The target is a diguanylate cyclase from Burkholderia sp. PAMC 26561.

Target sequence: MEAVRKPVVLRDVSERKISSDELTRLLTTDHLTGAMNRAHFFKVAEKEVARSKRSGKSLSFVMIDADHFKKINDTAGHQAGDKVLERIVAEARRSLRSIDVIARLGGEEFCLMLPGTSADGAALIAERIRATIEASRIDTAVGEQVVTVSLGCASLSHALASMHDLLAAADKSLYAAKAAGRNRVAD

Starting minibinder sequence: PRPKGQPPTEEEAAELERIQDQMVEISDAYKALLAEMKRNGESEASYARQAELLDEFLPLLARYQAYQ

The predicted pose of the binder on its target:
């Protein structure tokens, strides 16, 4: 028997323009920003924590929040807020490797997962992202806006041995960054 | 699973069709969920529903890919 044609039996999906890759992207990404979505991130991150524990390799999380995001929406409109979120992902990716992940966990909240990255390495990457976002300008209907982010880091350790531990620790550090005056990294 | 390079049995073809139909139904439910979240805001319930749809989708995708 020669090779079998794929797909062999397929309903007509031409009007829906459905392929398995398109459906996968729909269910795994945040379409505004292109970041990984919350549900998919939790699955990927849980597996990566387990893998890093087995191999003994470093793993770091960085929680990111847009400073004063509600005020941006209130004063410059929701389209401006959307551009801020898109810019955060675009600027973060400039500092990330292909194996690194950025996910959108909520409205203005993002998480990085950095395989093989130590606590010191994560702090350096987080500061690079912070500085790049601060230096960027976002064109909106009401003019250029300056935006900053606060960032909180946590790294896999004896004390932080699960995905939930890492997320909670990174979130606690993010809160400390906000409390210290925003526009900074805390770890 | 059958050896690659052979046509699927009638049973395999019917299962592939069911898998494709289920994947489309999940994607439609997910699009509807996204539209609701845009109107009414995000909640723990909406996040849980997203996770449920993804949990249903990924095993079907893996089965679909095995027929490729």

Every structure here is computed rather than measured, and every verdict on binding is a prediction drawn from a modelled interface.

Changing the binder's leucine 54 to glutamine and tyrosine 64 to leucine makes a better binder than the starting design, our first reference. Agree or disagree? Disagree; it is predicted to bind far worse. In the reference, both sit on the binder's second helix, Leu54 against the target's Leu27, Ala39, His40 and Lys43, and Tyr64 against its Ser20. The edited binder cannot be placed reliably on the target. A polar amide may suit the pocket around Leu54 poorly, but either edit could be responsible.

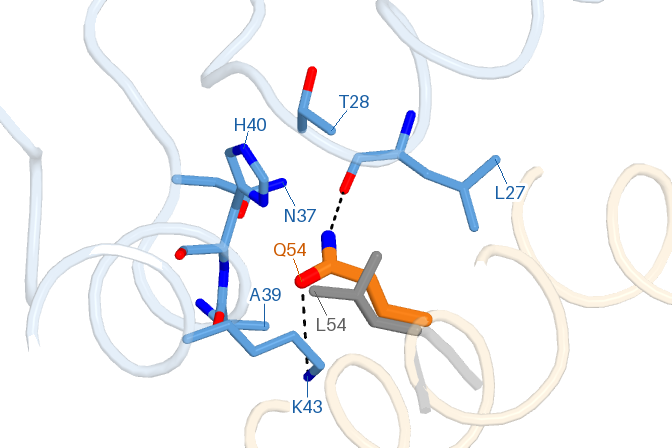
Leucine 54 to glutamine near the target's Leu27, Ala39, His40 and Lys43, with the old side chain gray, the new one orange and target residues blue. These views use one predicted model apiece and draw its polar contacts as dashes; the text follows the consensus of the predictions, so the two can differ.

Does phenylalanine 57 to leucine, also on the second helix, raise, lower or preserve binding? It preserves predicted binding. Phe57 lies against the target's Leu23, Thr24 and Leu27, and the smaller leucine keeps only the two leucines. The binder shifts, its Leu54 leaving the target's Leu27 as its Ile26 arrives there. Binder Gln20 also gains a hydrogen bond to the backbone of target Ile18, and binder Asp28 a salt bridge with target Arg16. Gains and losses may cancel, and the reference stays.

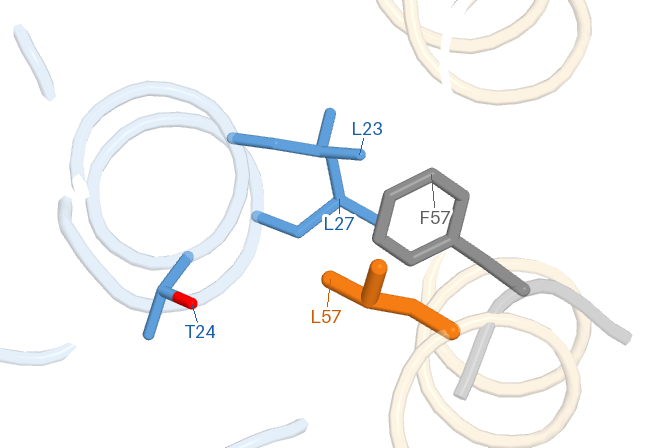
Phenylalanine 57 to leucine, with the target's Leu23, Thr24 and Leu27.

What is the effect of serine 27 to lysine, on the binder's first helix? Positive, and by a large predicted margin. Ser27 only grazes the target's Leu23, Leu26 and Leu27, whereas lysine rests against its Ile18 and Leu23. Lysine is charged at the tip, but its long hydrocarbon stem can cover nonpolar surface, which probably helps here. The pose also moves, letting binder Gln20 hydrogen-bond to target Lys17 and binder Ile26 meet target Leu27. This design becomes the reference.

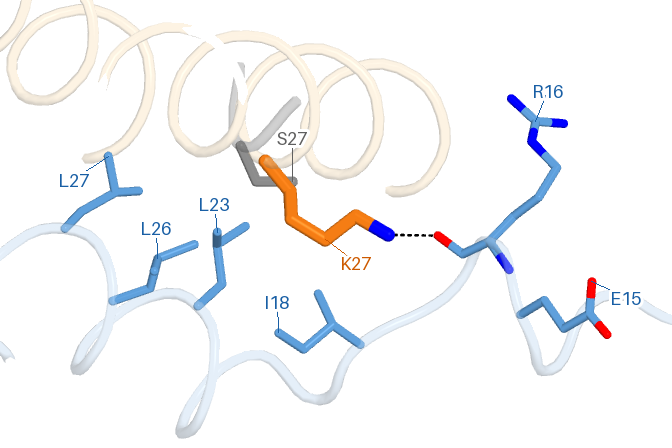
Serine 27 to lysine, with target residues including Ile18, Leu23, Leu26 and Leu27.

Do tyrosine 30 to arginine and tyrosine 47 to glutamine make the binder stick better? No, predicted binding becomes far worse. Tyr30, on the first helix, covers the target's Leu26 and Leu27 and hydrogen-bonds to its Asn37, while Tyr47, on the second, leans on its Arg38. With both replaced, no dependable bound arrangement emerges. Flexible polar chains are plausibly poor substitutes for broad rings, though the two losses cannot be separated. Neither edit is kept.

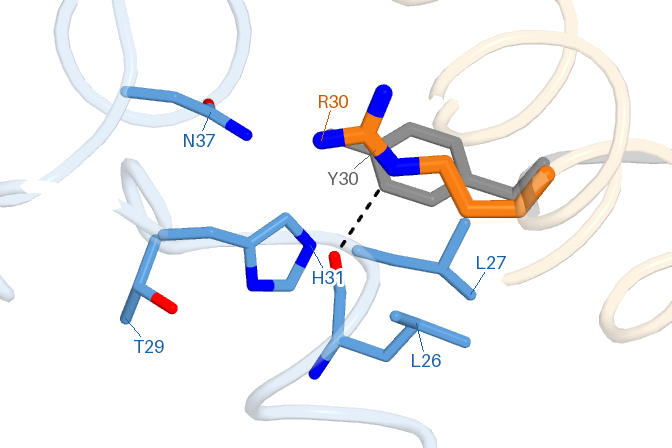
Tyrosine 30 to arginine, with target residues including Leu26, Leu27 and Asn37.

Proline 8 to tyrosine with phenylalanine 57 to tyrosine beats the reference. Would you agree? Agree; it is predicted to bind better. Tyr57 retains the ring's packing against the target's Leu23, Thr24 and Leu27, and adds hydrogen bonds to Thr24 and to the backbone at Ser20 and Thr24. In the binder's opening loop, Pro8 has no lasting contact, and Tyr8 merely brushes target Val8 through Arg11. The pose shifts, parting binder Gln20 from target Lys17 and binder Val24 from target Arg16. The new hydroxyl at 57 is an attractive explanation, but neither edit is tested alone. Both enter the reference.

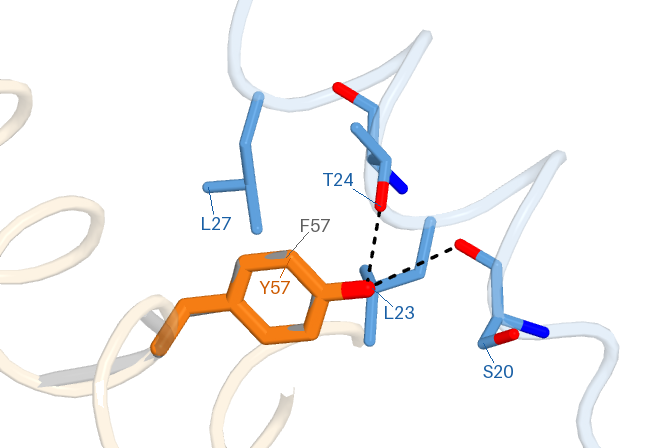
Phenylalanine 57 to tyrosine beside the target's Ser20, Leu23, Thr24 and Leu27, with the old binder laid onto the new pose.

Is binding raised, lowered or preserved by leucine 34 to phenylalanine with leucine 54 to tryptophan? It is lowered sharply in the prediction. On the first helix, Leu34 skims the target's Leu26, and phenylalanine makes no stable contact. Trp54 keeps the target's His40 and Lys43 but trades Ala39 for Leu27 and Thr28. Binder Tyr57 loses its bond to the Thr24 backbone, binder Leu58 leaves Lys43, and binder Glu42 comes near the similarly charged target Asp30. The bulky indole may unsettle its neighbours, although Phe34 could share the blame. The reference stands.

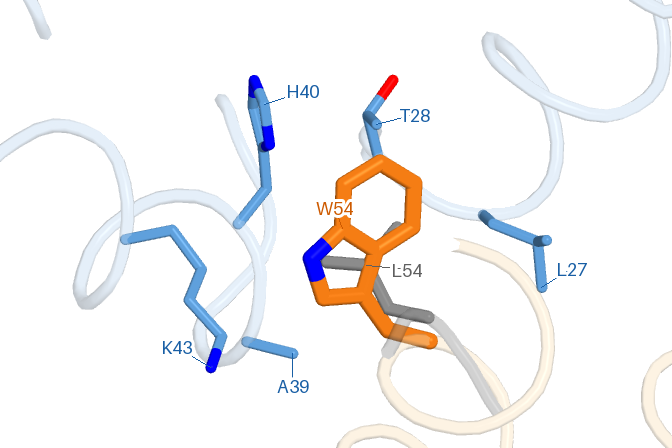
Leucine 54 to tryptophan, with the target's Leu27, Thr28, Ala39, His40 and Lys43.

What does aspartate 21 to asparagine do for binding? Its predicted effect is neutral. This first-helix aspartate forms a salt bridge with the target's Arg11 in the starting design, but has no regular partner in the current reference, and asparagine finds none either. The charge seems dispensable in this pose, and the edit is not adopted.

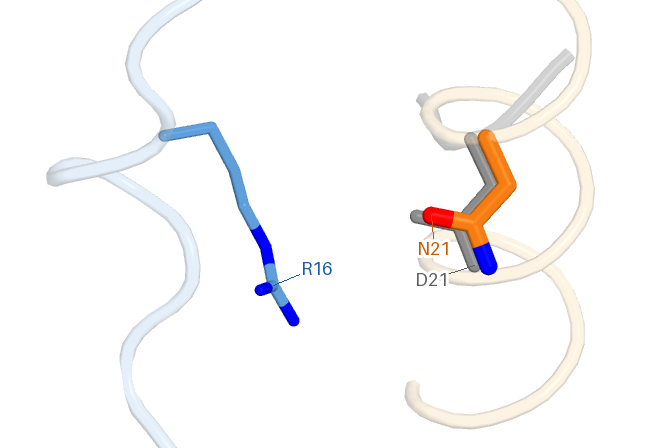
Aspartate 21 to asparagine, with the target's Arg16.

Would tyrosine 57 to threonine with leucine 61 to methionine give a tighter binder? No, it is expected to bind worse. Threonine touches only the target's Leu23, giving up the tyrosine's hydrogen bonds and its packing on Thr24 and Leu27. Further along the helix, Met61 settles against target Ser20, which Leu61 only grazes. The binder shifts, bringing its Met23 to the target's Ser19 and Ser20 and its Val24 to Arg16, while its Lys27 leaves Leu23. Threonine is probably too short to do the ring's work, though Met61 may also contribute. Both edits are dropped.

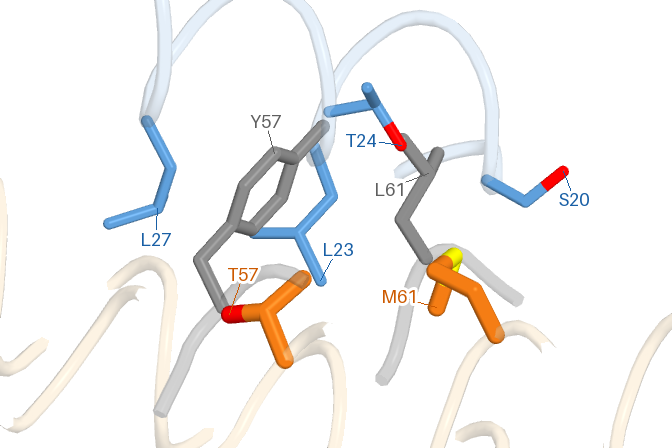
Tyrosine 57 to threonine and leucine 61 to methionine, with the target's Ser20, Leu23, Thr24 and Leu27.

Alanine 51 to methionine with leucine 54 to alanine improves on the reference. Agree or disagree? Disagree; predicted binding is much worse. Ala51 sits a helical turn from Leu54 and just reaches the target's Ala39, while Leu54 nestles among Ala39, His40 and Lys43. The edited binder has no trustworthy pose. Alanine may leave that pocket underfilled, with methionine unable to compensate from a turn away. The reference is unchanged.

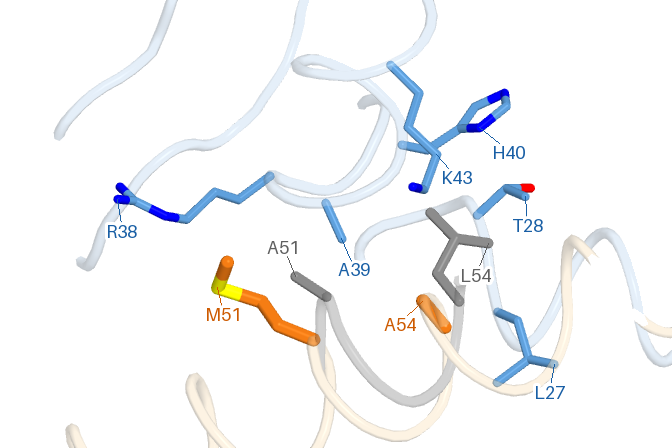
Leucine 54 to alanine and alanine 51 to methionine, with target residues including Ala39, His40 and Lys43.

Will glutamate 10 to proline raise, lower or preserve binding? The prediction is that it preserves it. Glu10 has only glancing contact with the target's Val9 and Arg11, and proline loses even that. Proline disrupts the middle of a helix but is often tolerated at its start, where this residue sits. The edit is not carried forward.

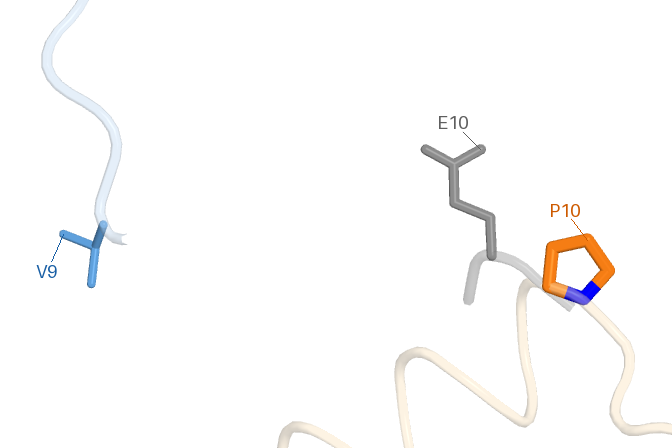
Glutamate 10 to proline, with the target's Val9.

What verdict describes the effect of proline 7 to aspartate with alanine 51 to methionine? Neutral, as modelled. Loop residue 7 swaps faint contact with the target's Val8 and Leu10 for faint contact with Arg5 and Val8. Met51 packs against the target's Ala39, Phe42 and Lys43, well beyond alanine's reach, yet the pair brings no gain and is not kept. Since methionine is tolerated here, the earlier collapse more likely comes from shrinking Leu54.

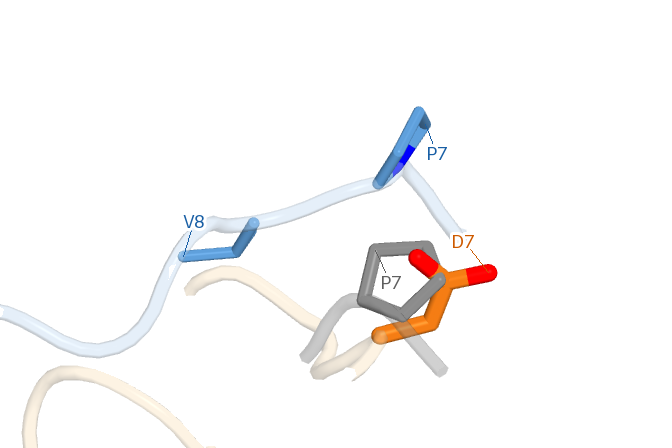
Proline 7 to aspartate beside the target's Pro7 and Val8, with the old binder laid onto the new pose.

Do threonine 9 to glutamate and alanine 13 to glycine help the binder hold on? No, predicted binding stays roughly where it is. In the loop, Thr9 brushes the target's Arg5 and Val8, whereas Glu9 rests on Val8. On the first helix, residue 13 grazes target Arg11 either way, and Val13 too as glycine. Backbone hydrogen bonds form from binder Tyr8 to target Arg11 and from binder Glu10 to target Val9, and binder Leu16 meets Val13. Ordering a target loop may cost as much as these contacts return. The reference holds.

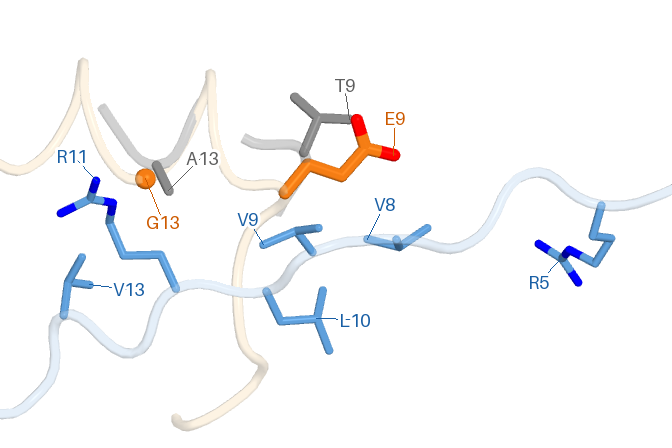
Threonine 9 to glutamate and alanine 13 to glycine, with target residues including Val8, Val9, Arg11 and Val13.

Tyrosine 47 to phenylalanine with alanine 51 to threonine outdoes the reference. Do you agree? Disagree; the two are predicted to be about equal. Phe47 lies on the target's Arg38 as tyrosine does, suggesting that this contact needs no hydroxyl. Thr51, like alanine, hardly meets target Ala39. Binder Glu42 gains a hydrogen bond to the backbone of target Gly107, but neither edit is retained.

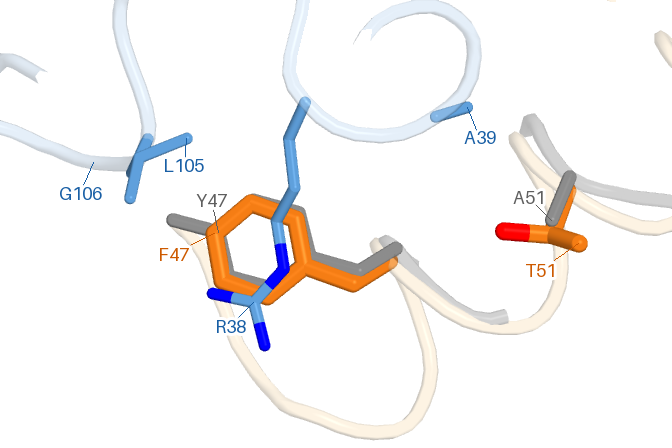
Tyrosine 47 to phenylalanine and alanine 51 to threonine, with the target's Arg38, Ala39, Leu105 and Gly106.

Does leucine 54 to methionine with leucine 61 to glutamate raise, lower or preserve binding? It lowers predicted binding greatly. Met54 keeps the target's Ala39, His40 and Lys43 and adds Thr28, while Glu61 turns a light touch on Ser20 and Thr24 into a hydrogen bond with Ser20. The pose shifts, but the contacts do not explain the drop. Methionine's flexibility or the cost of shielding a charge from water could be involved. Both edits are discarded.

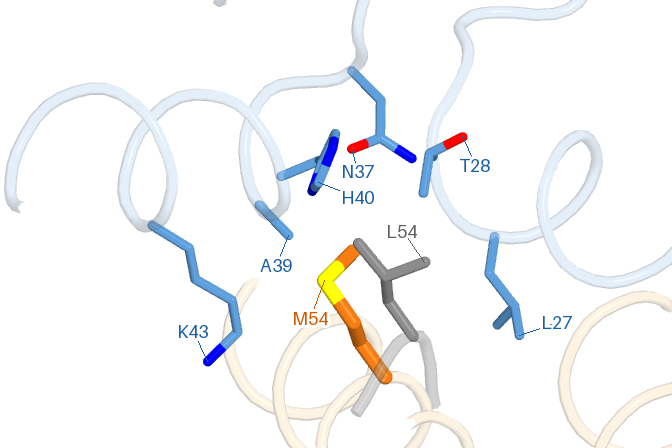
Leucine 54 to methionine, with target residues including Thr28, Ala39, His40 and Lys43.

How would you sum up the effect of aspartate 55 to asparagine? It is predicted to be neutral. On the second helix, Asp55 forms a salt bridge with the target's Lys43, and asparagine replaces it with a hydrogen bond to the same residue. A neutral polar partner appears sufficient, and the reference keeps its aspartate.

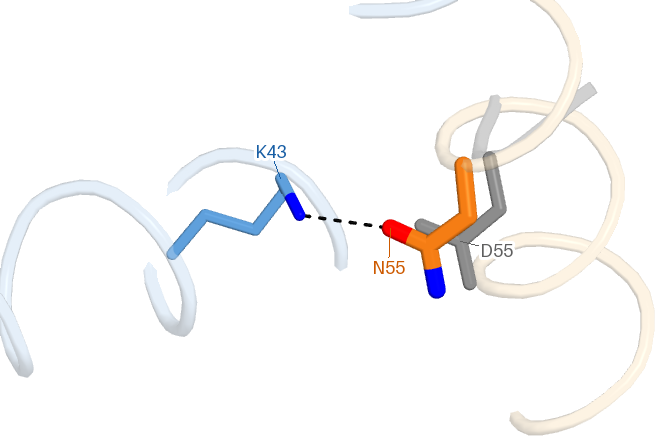
Aspartate 55 to asparagine, with the target's Lys43.

Do glutamate 10 to glutamine and glutamate 42 to arginine strengthen the grip? No, expected binding hardly moves. Gln10 loses the slight contact with the target's Val9 and Arg11. In the loop between the binder's helices, Glu42 skims target Gly106 and Gly107, whereas Arg42 forms a salt bridge with target Asp30 but presses against the positive Arg104. Attraction and repulsion may offset each other. Binder Glu17 also pairs with target Arg16, Tyr47 bonds to the target's Leu105 backbone, and Gln50 meets its Asn37, all without net benefit. The reference remains.

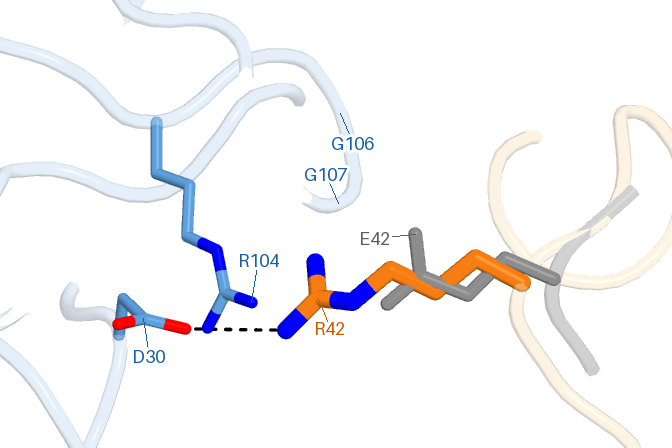
Glutamate 42 to arginine, with the target's Asp30, Arg104, Gly106 and Gly107.

Glutamine 50 to leucine, on the second helix, makes a better binder than the reference. Agree or disagree? Disagree; it is predicted to bind far worse. Both side chains only graze the target's Ala39. Binder Lys31 loses its packing on target Leu26, while binder Tyr30 gains a hydrogen bond to that residue's backbone. These small changes do not account for so large a fall, and glutamine stays.

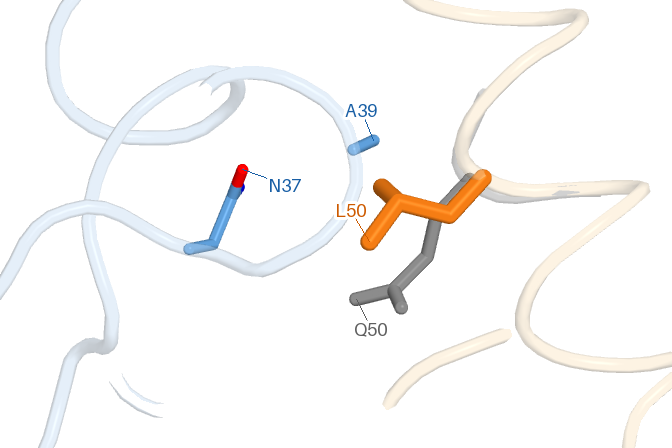
Glutamine 50 to leucine, with the target's Asn37 and Ala39.

The best design overall carries serine 27 to lysine, proline 8 to tyrosine and phenylalanine 57 to tyrosine. It is predicted to bind far better than the start, with a confidently modelled interface.

Final sequence: PRPKGQPYTEEEAAELERIQDQMVEIKDAYKALLAEMKRNGESEASYARQAELLDEYLPLLARYQAYQ

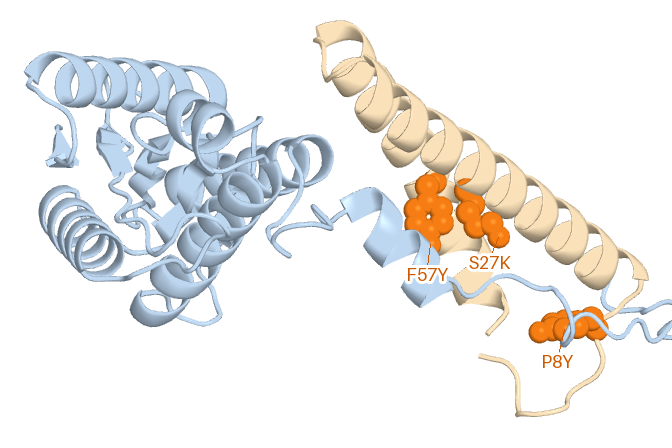
The whole final complex, with the target pale blue, the binder pale orange and the side chains that differ from the start as orange spheres.

The predictions favor a binder that covers the target's nonpolar Ile18, Leu23, Leu26 and Leu27, here using Met23, Val24, Ile26, Lys27, Tyr30 and Lys31. The clearest single gain comes from lysine's long side chain at binder position 27. At 57 they favor a sizeable packing residue, with the best design using a tyrosine that also hydrogen-bonds to the target's Ser20 and Thr24. At 54 they favor leucine against the target's Ala39, His40 and Lys43: every replacement fares far worse, though always alongside another edit.

They also favor keeping Gln50 and the rings at binder positions 30 and 47, where phenylalanine appears to serve at 47, along with a polar partner at 55 for the target's Lys43. The changes to avoid are those that disturb this central packing, while charge edits at binder positions 10, 21 and 42 bring no predicted advantage.